# Mutations in a minibinder against phosphoribosylglycinamide formyltransferase

An arginine, set in a loop between a methionine and a valine, marked the binding site on phosphoribosylglycinamide formyltransferase from Pseudomonadota. It offered a 73-residue minibinder both a positive charge and a long aliphatic stem. All structures and binding outcomes described here were predicted by computer, not measured.

Target sequence: MRIVVFISGRGSNLRALLEHQENYTICHVISNRHQAAGLSIAQEYRVPTTVISWHDGAKAEAQALTLLNDIKPDLIVLAGFMRVLSADFVTKFSHKIINIHPSLLPLYPGLNTHQRALNDQQIKHGATVHFVDQNLDQGHRISQCHIRIGPEDTAETLAARLLSKEHKLLTTTVDKIATGQIYWQDKHLYYNNQVITQPLVWPEI

Starting binder: MTEEEYIEAEAKQYILFAKHQGVKTKKELIAYFKELVENDAFAKIVLGPDEKAREKLKKIFKKAVEIVEKEPN

This is the structural model for those sequences.
């Protein structure tokens, strides 16, 4: 399974994906910034990179499409990508773009999820891997991981504690897509050839 | 492209992304970008652990504040 990863700066999810390339290969990394730390991480693993300026979104997407049509990836992973993808772009890659979001979706779409969970006095938090569609964080959920919120937690401690689980969640989910255990067919998400209606949760994550 | 033109273009894209992510009002946008500049713990969560990379982005976020302040209500 051939994967292209989109980044804006953070390299920790990209590094996690690169370290666990057993059933998939990261064949290209696209960044909207030439200063993104993830570019050095990709170079360390000898993965080709391309920087595409997103100052004009339509031009950027046209450049990305040219590259993606040449690469023909099986999956696109958004790993800290901080630019808007158009509905047209997302529709062209229907059920081929995944993202990881630091909340138990449908809770807390958008930004600042750790502090929002604290403000609401939540006792649980987590992250969600989902397909990207044209609506913010509303694509079909694939998998989730959970953490507990303690009375002494801050947004910083929650984010730090969640990050290692995010890495495991993302790499496990991509691996299971790569092995064919997770697939989309006929408007349904399947796990081990059974339709699932709730995000997958693995106890070992 | 000049450095100033680059900073302005990047700032506009961060404003667009924040609006897409639900940061909708002028007051909210100003507060968001100011917090990215002034609160390192918040910036570390949003932007990651690389301090040099975060520092380079501060000029862009300061420009984003300026742009949003000049927007008509």
């Amino acid at each position: 399974m051939r994967i292209v990863v989109f980044i804006s700066g953070r390299g920790s999810n990209l590094r996690a994906l690169l370290e666990h390339q057993e059933n998939y290969t990261i064949c290209h990394v696209i960044s909207n910034r030439h200063q993104a730390a993830g570019l050095s991480i990709a170079q360390e693993y000898r993965v080709p990179t391309t920087v595409i300026s997103w100052h004009d979104g339509a031009k950027a997407e046209a450049q990305a499409l040219t590259l993606l049509n040449d690469i023909k990836p099986d999956l696109i992973v958004l790993a800290g990508f901080m630019r808007v993808l158009s509905a047209d772009f997302v529709t062209k890659f229907s059920h081929k773009i995944i993202n990881i979001h630091p909340s138990l979706l449908p809770l807390y779409p958008g930004l600042n999820t750790h502090q929002r969970a604290l403000n609401d006095q939540q006792i649980k938090h987590g992250a969600t891997v989902h397909f990207v569609d044209q609506n913010l964080d509303q694509g079909h959920r694939i998998s989730q991981c959970h953490i507990r919120i303690g009375p002494e937690d801050t947004a910083e401690t929650l984010a730090a504690r969640l990050l290692s689980k995010e890495h495991k969640l993302l790499t496990t989910t991509v691996d299971k897509i790569a092995t064919g255990q997770i697939y989309w067919q006929d408007k349904h998400l399947y796990y081990n050839n059974q339709v699932i209606t709730q995000p997958l949760v693995w106890p070992e994550i | 492209m000049t450095e100033e033109e680059y900073i302005e273009a990047e700032a506009k894209q961060y404003i667009l992304f924040a609006k897409h992510q639900g940061v909708k009002t002028k007051k909210e946008l100003i507060a968001y970008f100011k917090e990215l500049v002034e609160n390192d713990a918040f910036a570390k969560i949003v932007l990651g652990p690389d301090e040099k990379a975060r520092e380079k982005l501060k000029k862009i976020f300061k420009k984003a504040v300026e742009i949003v302040e000049k927007e008509p209500n």

Initially, that arginine, target R83, formed a salt bridge with binder E10 and lay against binder Q13, Y14 and F17, all in helix 1. Each design mutated the best binder so far, called the working design.

## Design 1: Q21→N/K56→Q

The Q21→N/K56→Q mutant was expected to bind more avidly than the starting binder. In helix 1, Q21 had rested against target G110 and L111, whereas the shorter asparagine kept only L111. In helix 4, K56 had no stable partner, and glutamine grazed target Q35. Neither mutation could be credited separately, and both entered the working design.

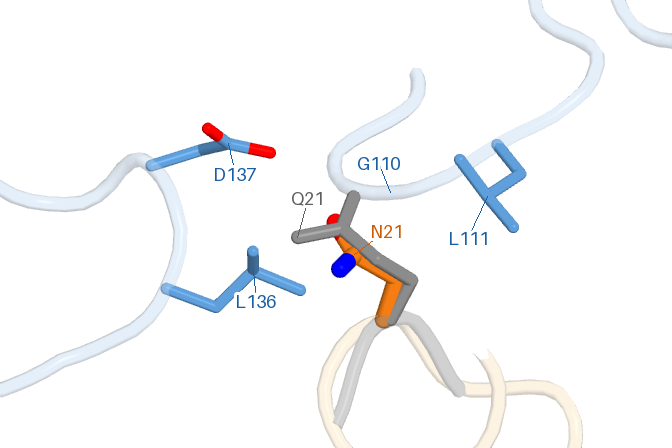
Q21→N, with the old side chain in gray, the new in orange, and target G110, L111, L136 and D137 in blue. The close-ups each come from a single predicted structure, whose polar contacts are dashed; the text counts only contacts that most of the models share.

## Design 2: L16→K

The L16→K variant, built from the working design, was modelled as the weaker binder and discarded. Leucine in helix 1 had only brushed target V84, while lysine lay against it. Bringing a charge toward this nonpolar side chain may have been costly in this pose.

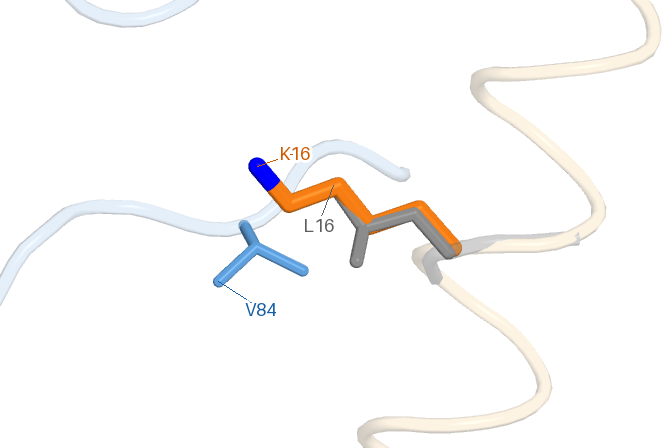
L16→K beside target V84.

## Design 3: E35→D

E35→D made predicted binding much stronger and was retained. Glutamate in helix 2 had no lasting contact, and aspartate only skimmed target N112 and N119. Elsewhere, binder Y14 gained target L111 and binder F17 gained target V84 and L111, while binder N21 and L57 left target L111 and R33, respectively. The benefit plausibly came from a shifted pose that seated the aromatic rings on nonpolar surface.

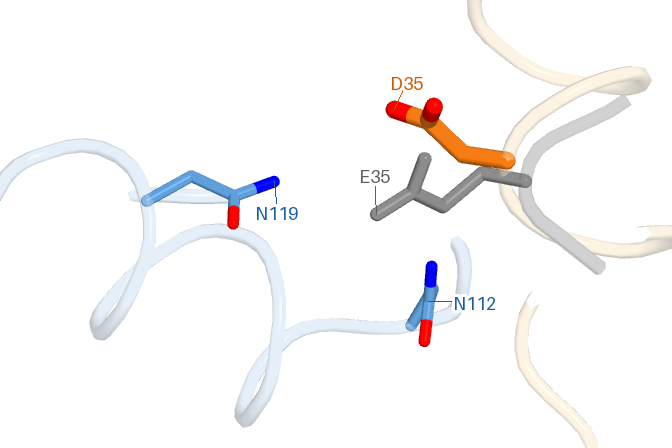
E35→D near target N112 and N119, with the old binder superimposed on the new pose.

## Design 4: F42→S

Introducing F42→S sharply lowered computed binding, so phenylalanine stayed. Its ring, in helix 3, had covered target L111 and N112, whereas the small, polar serine found no stable partner. Binder Y14 and F17 also lost target L111, suggesting that F42 supported a hydrophobic cluster around that leucine.

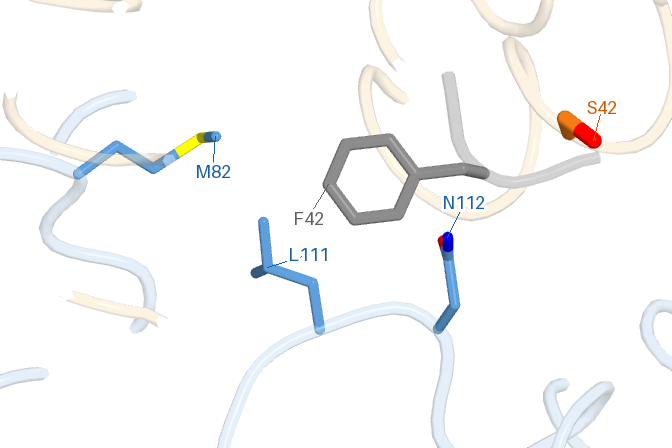
F42→S with target M82, L111 and N112.

## Design 5: L16→K

With L16→K now made on the background containing D35, predicted affinity was essentially neither gained nor lost. Both leucine and lysine merely grazed target V84, which may explain why the earlier penalty did not recur. Leucine was kept.

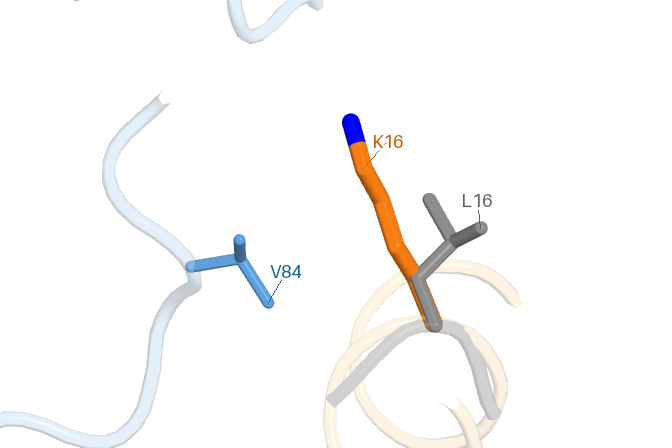
L16→K near target V84.

## Design 6: N21→K/G48→D

N21→K/G48→D, compared with the working design, was predicted to reduce affinity greatly. N21 had by now settled against target P109 and G110; lysine instead met G110, L111 and L136 and formed a salt bridge with target D137. Binder loop residue G48 had brushed target R10, and aspartate paired with target R33.

However, binder V46 lost its backbone hydrogen bond to target R10, and binder Y14 left target M82. These losses may have outweighed the salt bridges, although neither mutation could be blamed alone. Both were dropped.

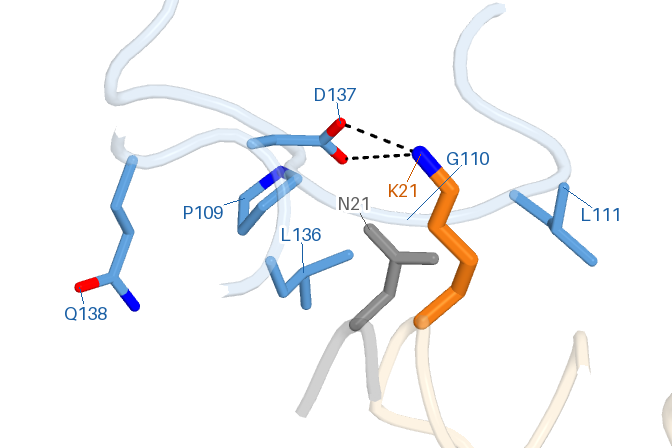
N21→K with target P109, G110, L111, L136 and D137.

## Design 7: F17→Y

The F17→Y mutant was expected to bind about as well as the working design and was not adopted. Both rings lay against target M82, R83, V84 and L111, so the added hydroxyl appeared to be tolerated without benefit.

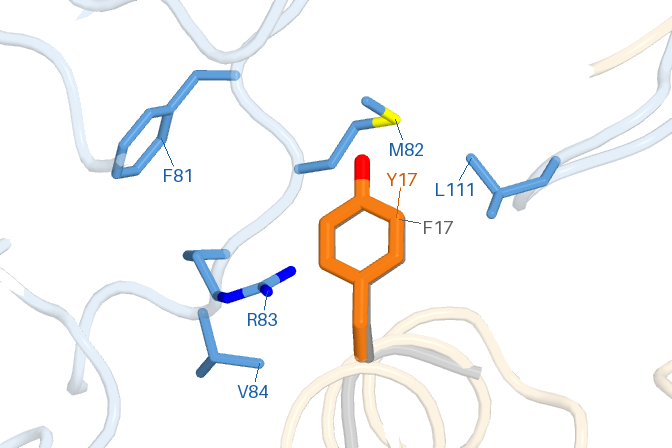
F17→Y with target F81, M82, R83, V84 and L111.

## Design 8: F17→E

The F17→E variant was predicted to be a far weaker binder than the working design and was rejected. It could not be placed reliably on the target, leaving its contacts unknown. A carboxylate was probably a poor substitute for a ring among target M82, V84 and L111, even with R83 nearby.

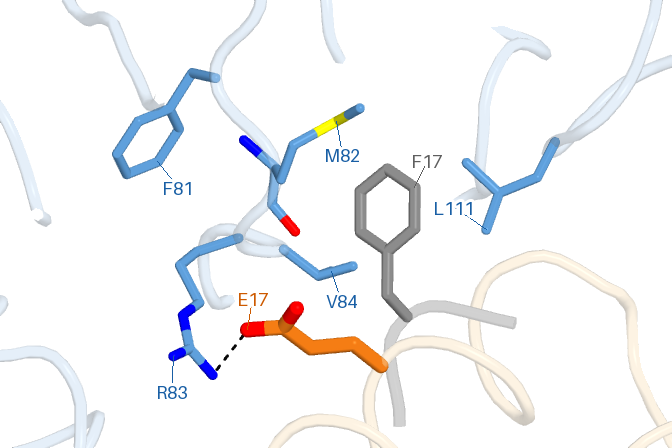
F17→E with target F81, M82, R83, V84 and L111.

## Design 9: R54→H

R54→H made modelled binding stronger and joined the working design. Neither residue at this helix 4 position engaged the target steadily. Elsewhere, binder N39 gained a hydrogen bond to target N112, and binder V46 reached target M82. The effect therefore seemed indirect, by a route the contacts did not reveal.

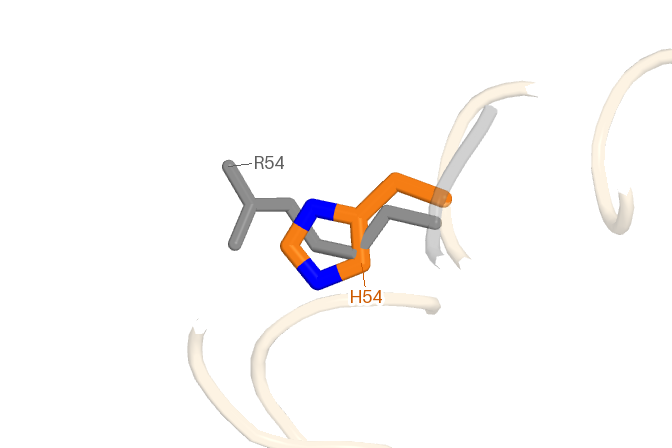
R54→H, with no target residue close enough to be drawn.

## Design 10: N21→L

Introducing N21→L markedly lowered predicted binding, and asparagine was retained. Leucine kept target G110 but exchanged P109 for L136, which binder F17 also reached. A short polar side chain apparently suited this proline-glycine loop better than a hydrophobic one.

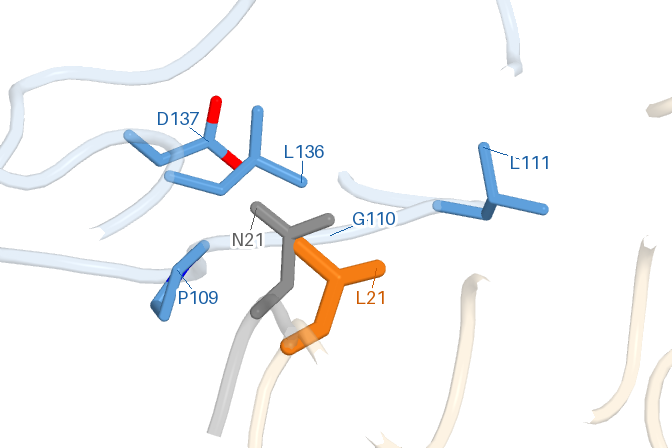
N21→L with target P109, G110, L111 and L136.

## Design 11: F17→Y

When F17→Y was repeated on the background containing H54, computed affinity was again about unchanged. Tyrosine preserved the contacts with target M82, R83, V84 and L111, consistent with the ring being what mattered. Phenylalanine remained.

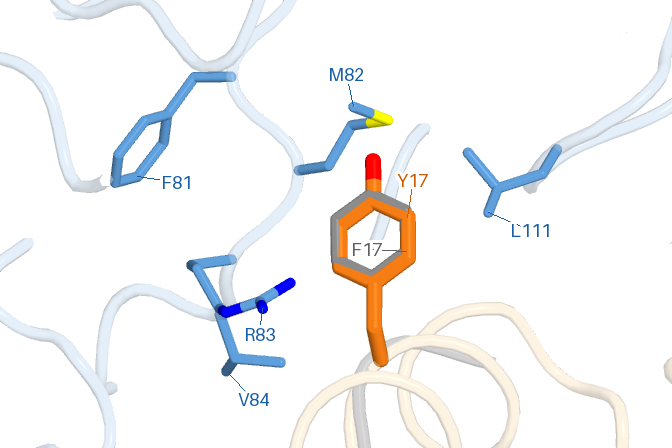
F17→Y among target F81, M82, R83, V84 and L111.

## Design 12: Y14→D

Y14→D was predicted to reduce affinity severely relative to the working design and was discarded. Tyrosine had lain across target M82, R83 and L111, whereas aspartate formed salt bridges with target R33 and R83. Binder Y6 and E10 gained contacts, but binder F17 lost target V84 and L111, and binder N21 lost target P109. Charge pairing seemingly could not replace the aromatic packing.

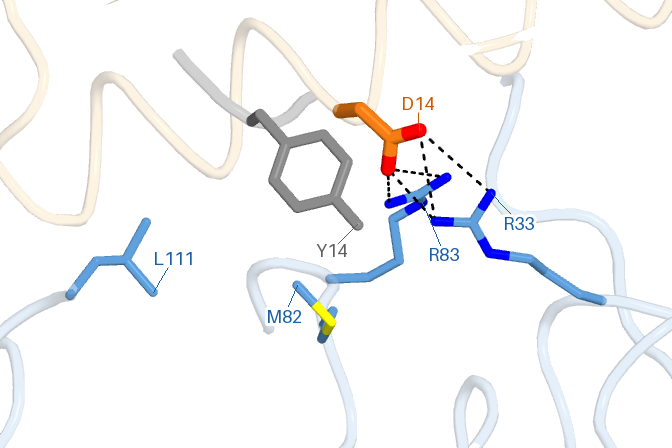
Y14→D with target R33, M82, R83 and L111.

## Design 13: A9→H

The A9→H mutant was expected to bind less avidly than the working design, so alanine stayed. Both residues contacted target H55 from helix 1, but with histidine present, binder Q13 no longer rested against H55. The larger side chain may have crowded this spot.

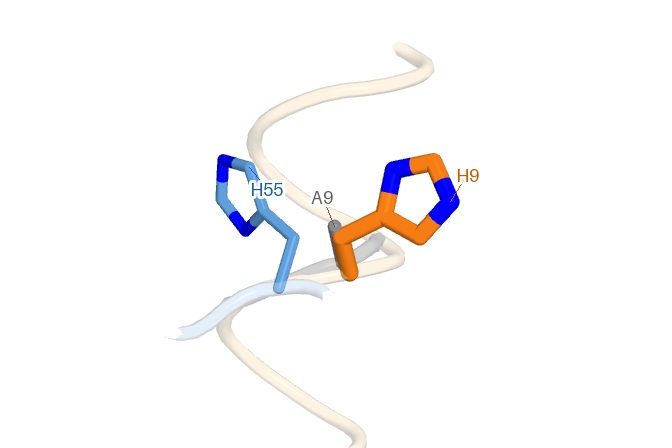
A9→H beside target H55.

## Design 14: I45→W

The I45→W variant was modelled as a weaker binder than the working design and set aside. In helix 3, isoleucine had fitted against target H114, A155 and A159. Tryptophan kept the backbone hydrogen bond to target R10 but lay against R10, A159, A160 and L163, perhaps because the indole was too large for the original niche.

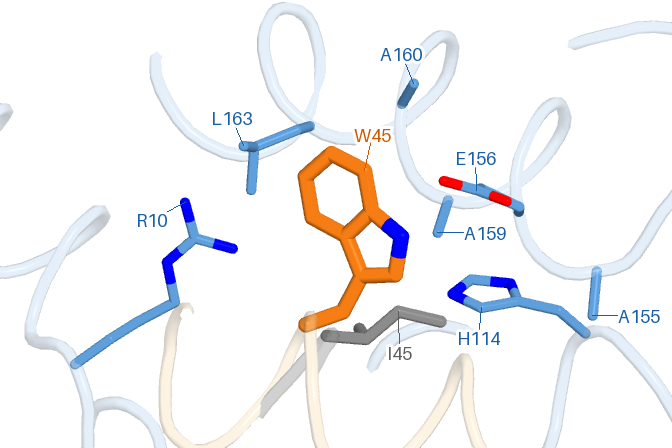
I45→W with target R10, H114, A155, A159, A160 and L163.

## Design 15: Y32→Q

Y32→Q made little difference to predicted binding and was not carried forward. Tyrosine in helix 2 had hydrogen-bonded to the backbone of target L111, while glutamine only skimmed target R116. Binder L36 lost target L111, and binder N39 lost its bond to target N112. New contacts may have compensated, since binder F17 reached target L136, and binder H20 met target N135 and bonded to the Q134 backbone.

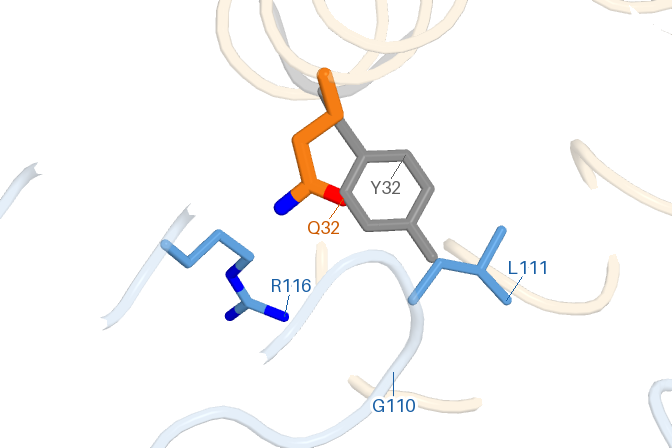
Y32→Q with target G110, L111 and R116.

## Design 16: L47→Q

Introducing L47→Q lowered computed binding, and leucine was kept. From helix 3 it had lightly contacted target S8, G9, R10 and R33; glutamine grazed only R10 and R33. Binder I45 also lost target H114 and A155, and binder Y14 lost target R83, suggesting that leucine helped position other interface residues.

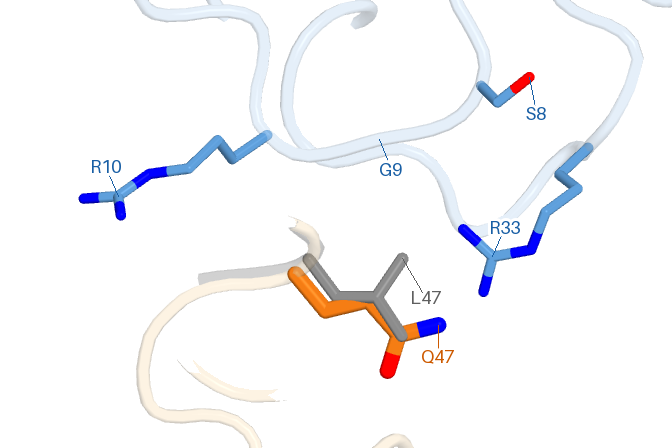
L47→Q with target S8, G9, R10 and R33.

## Design 17: Q56→F

As a result of Q56→F, predicted affinity fell, and the working design stood. Glutamine had brushed target Q35, whereas phenylalanine had no lasting partner. Binder F17 gained target L136, and binder H20 bonded to the backbones of target Q134 and L136, so the contacts did not readily explain the decline.

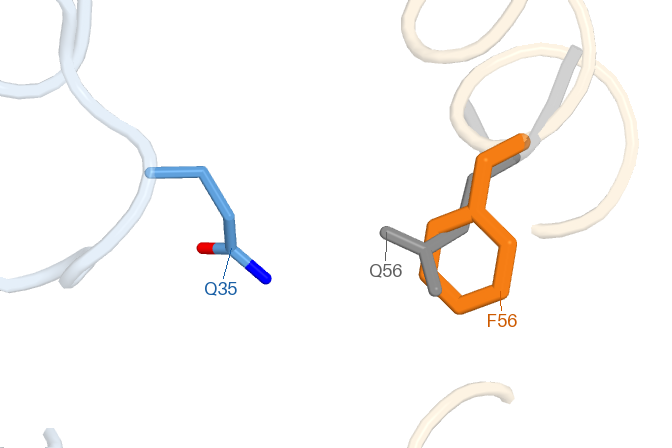
Q56→F near target Q35.

## The final design and the target's preferences

Design 9, carrying Q21→N/E35→D/R54→H/K56→Q, was the best overall. It was predicted to bind far more strongly than the starting binder, through a confidently modelled interface.

Final binder: MTEEEYIEAEAKQYILFAKHNGVKTKKELIAYFKDLVENDAFAKIVLGPDEKAHEQLKKIFKKAVEIVEKEPN

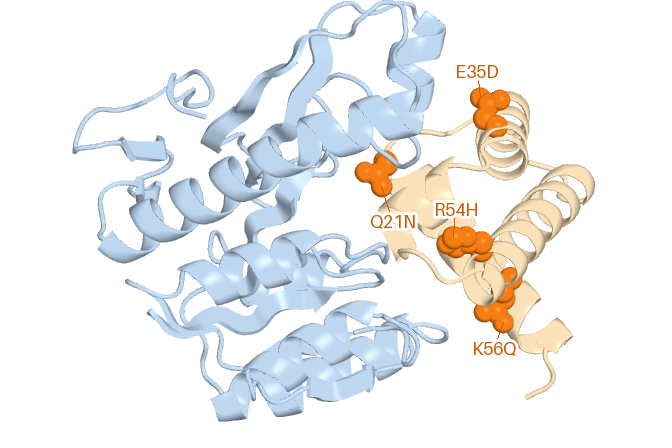
The final complex, with the target in pale blue, the binder in pale orange and the mutated side chains as orange spheres.

The predictions favored aromatic residues at binder positions 14, 17 and 42, together covering target M82, R83, V84 and L111, with either phenylalanine or tyrosine at 17. Around this core, they preferred a small residue at 9 beside target H55, asparagine at 21 beside target P109 and G110, isoleucine over tryptophan at 45, and leucine over glutamine at 47. Binder D35 and H54 appeared to help indirectly, and glutamine was preferred to phenylalanine at 56.

Polar links ran from binder E10 to target H55 and R83, from binder N39 to target N112, and from the backbone of binder I45 and V46 to target R10, although none was tested in isolation. Above all, the predictions argued against replacing the core rings with small polar or acidic residues, enlarging positions 9 and 45, or gaining salt bridges at the expense of existing packing.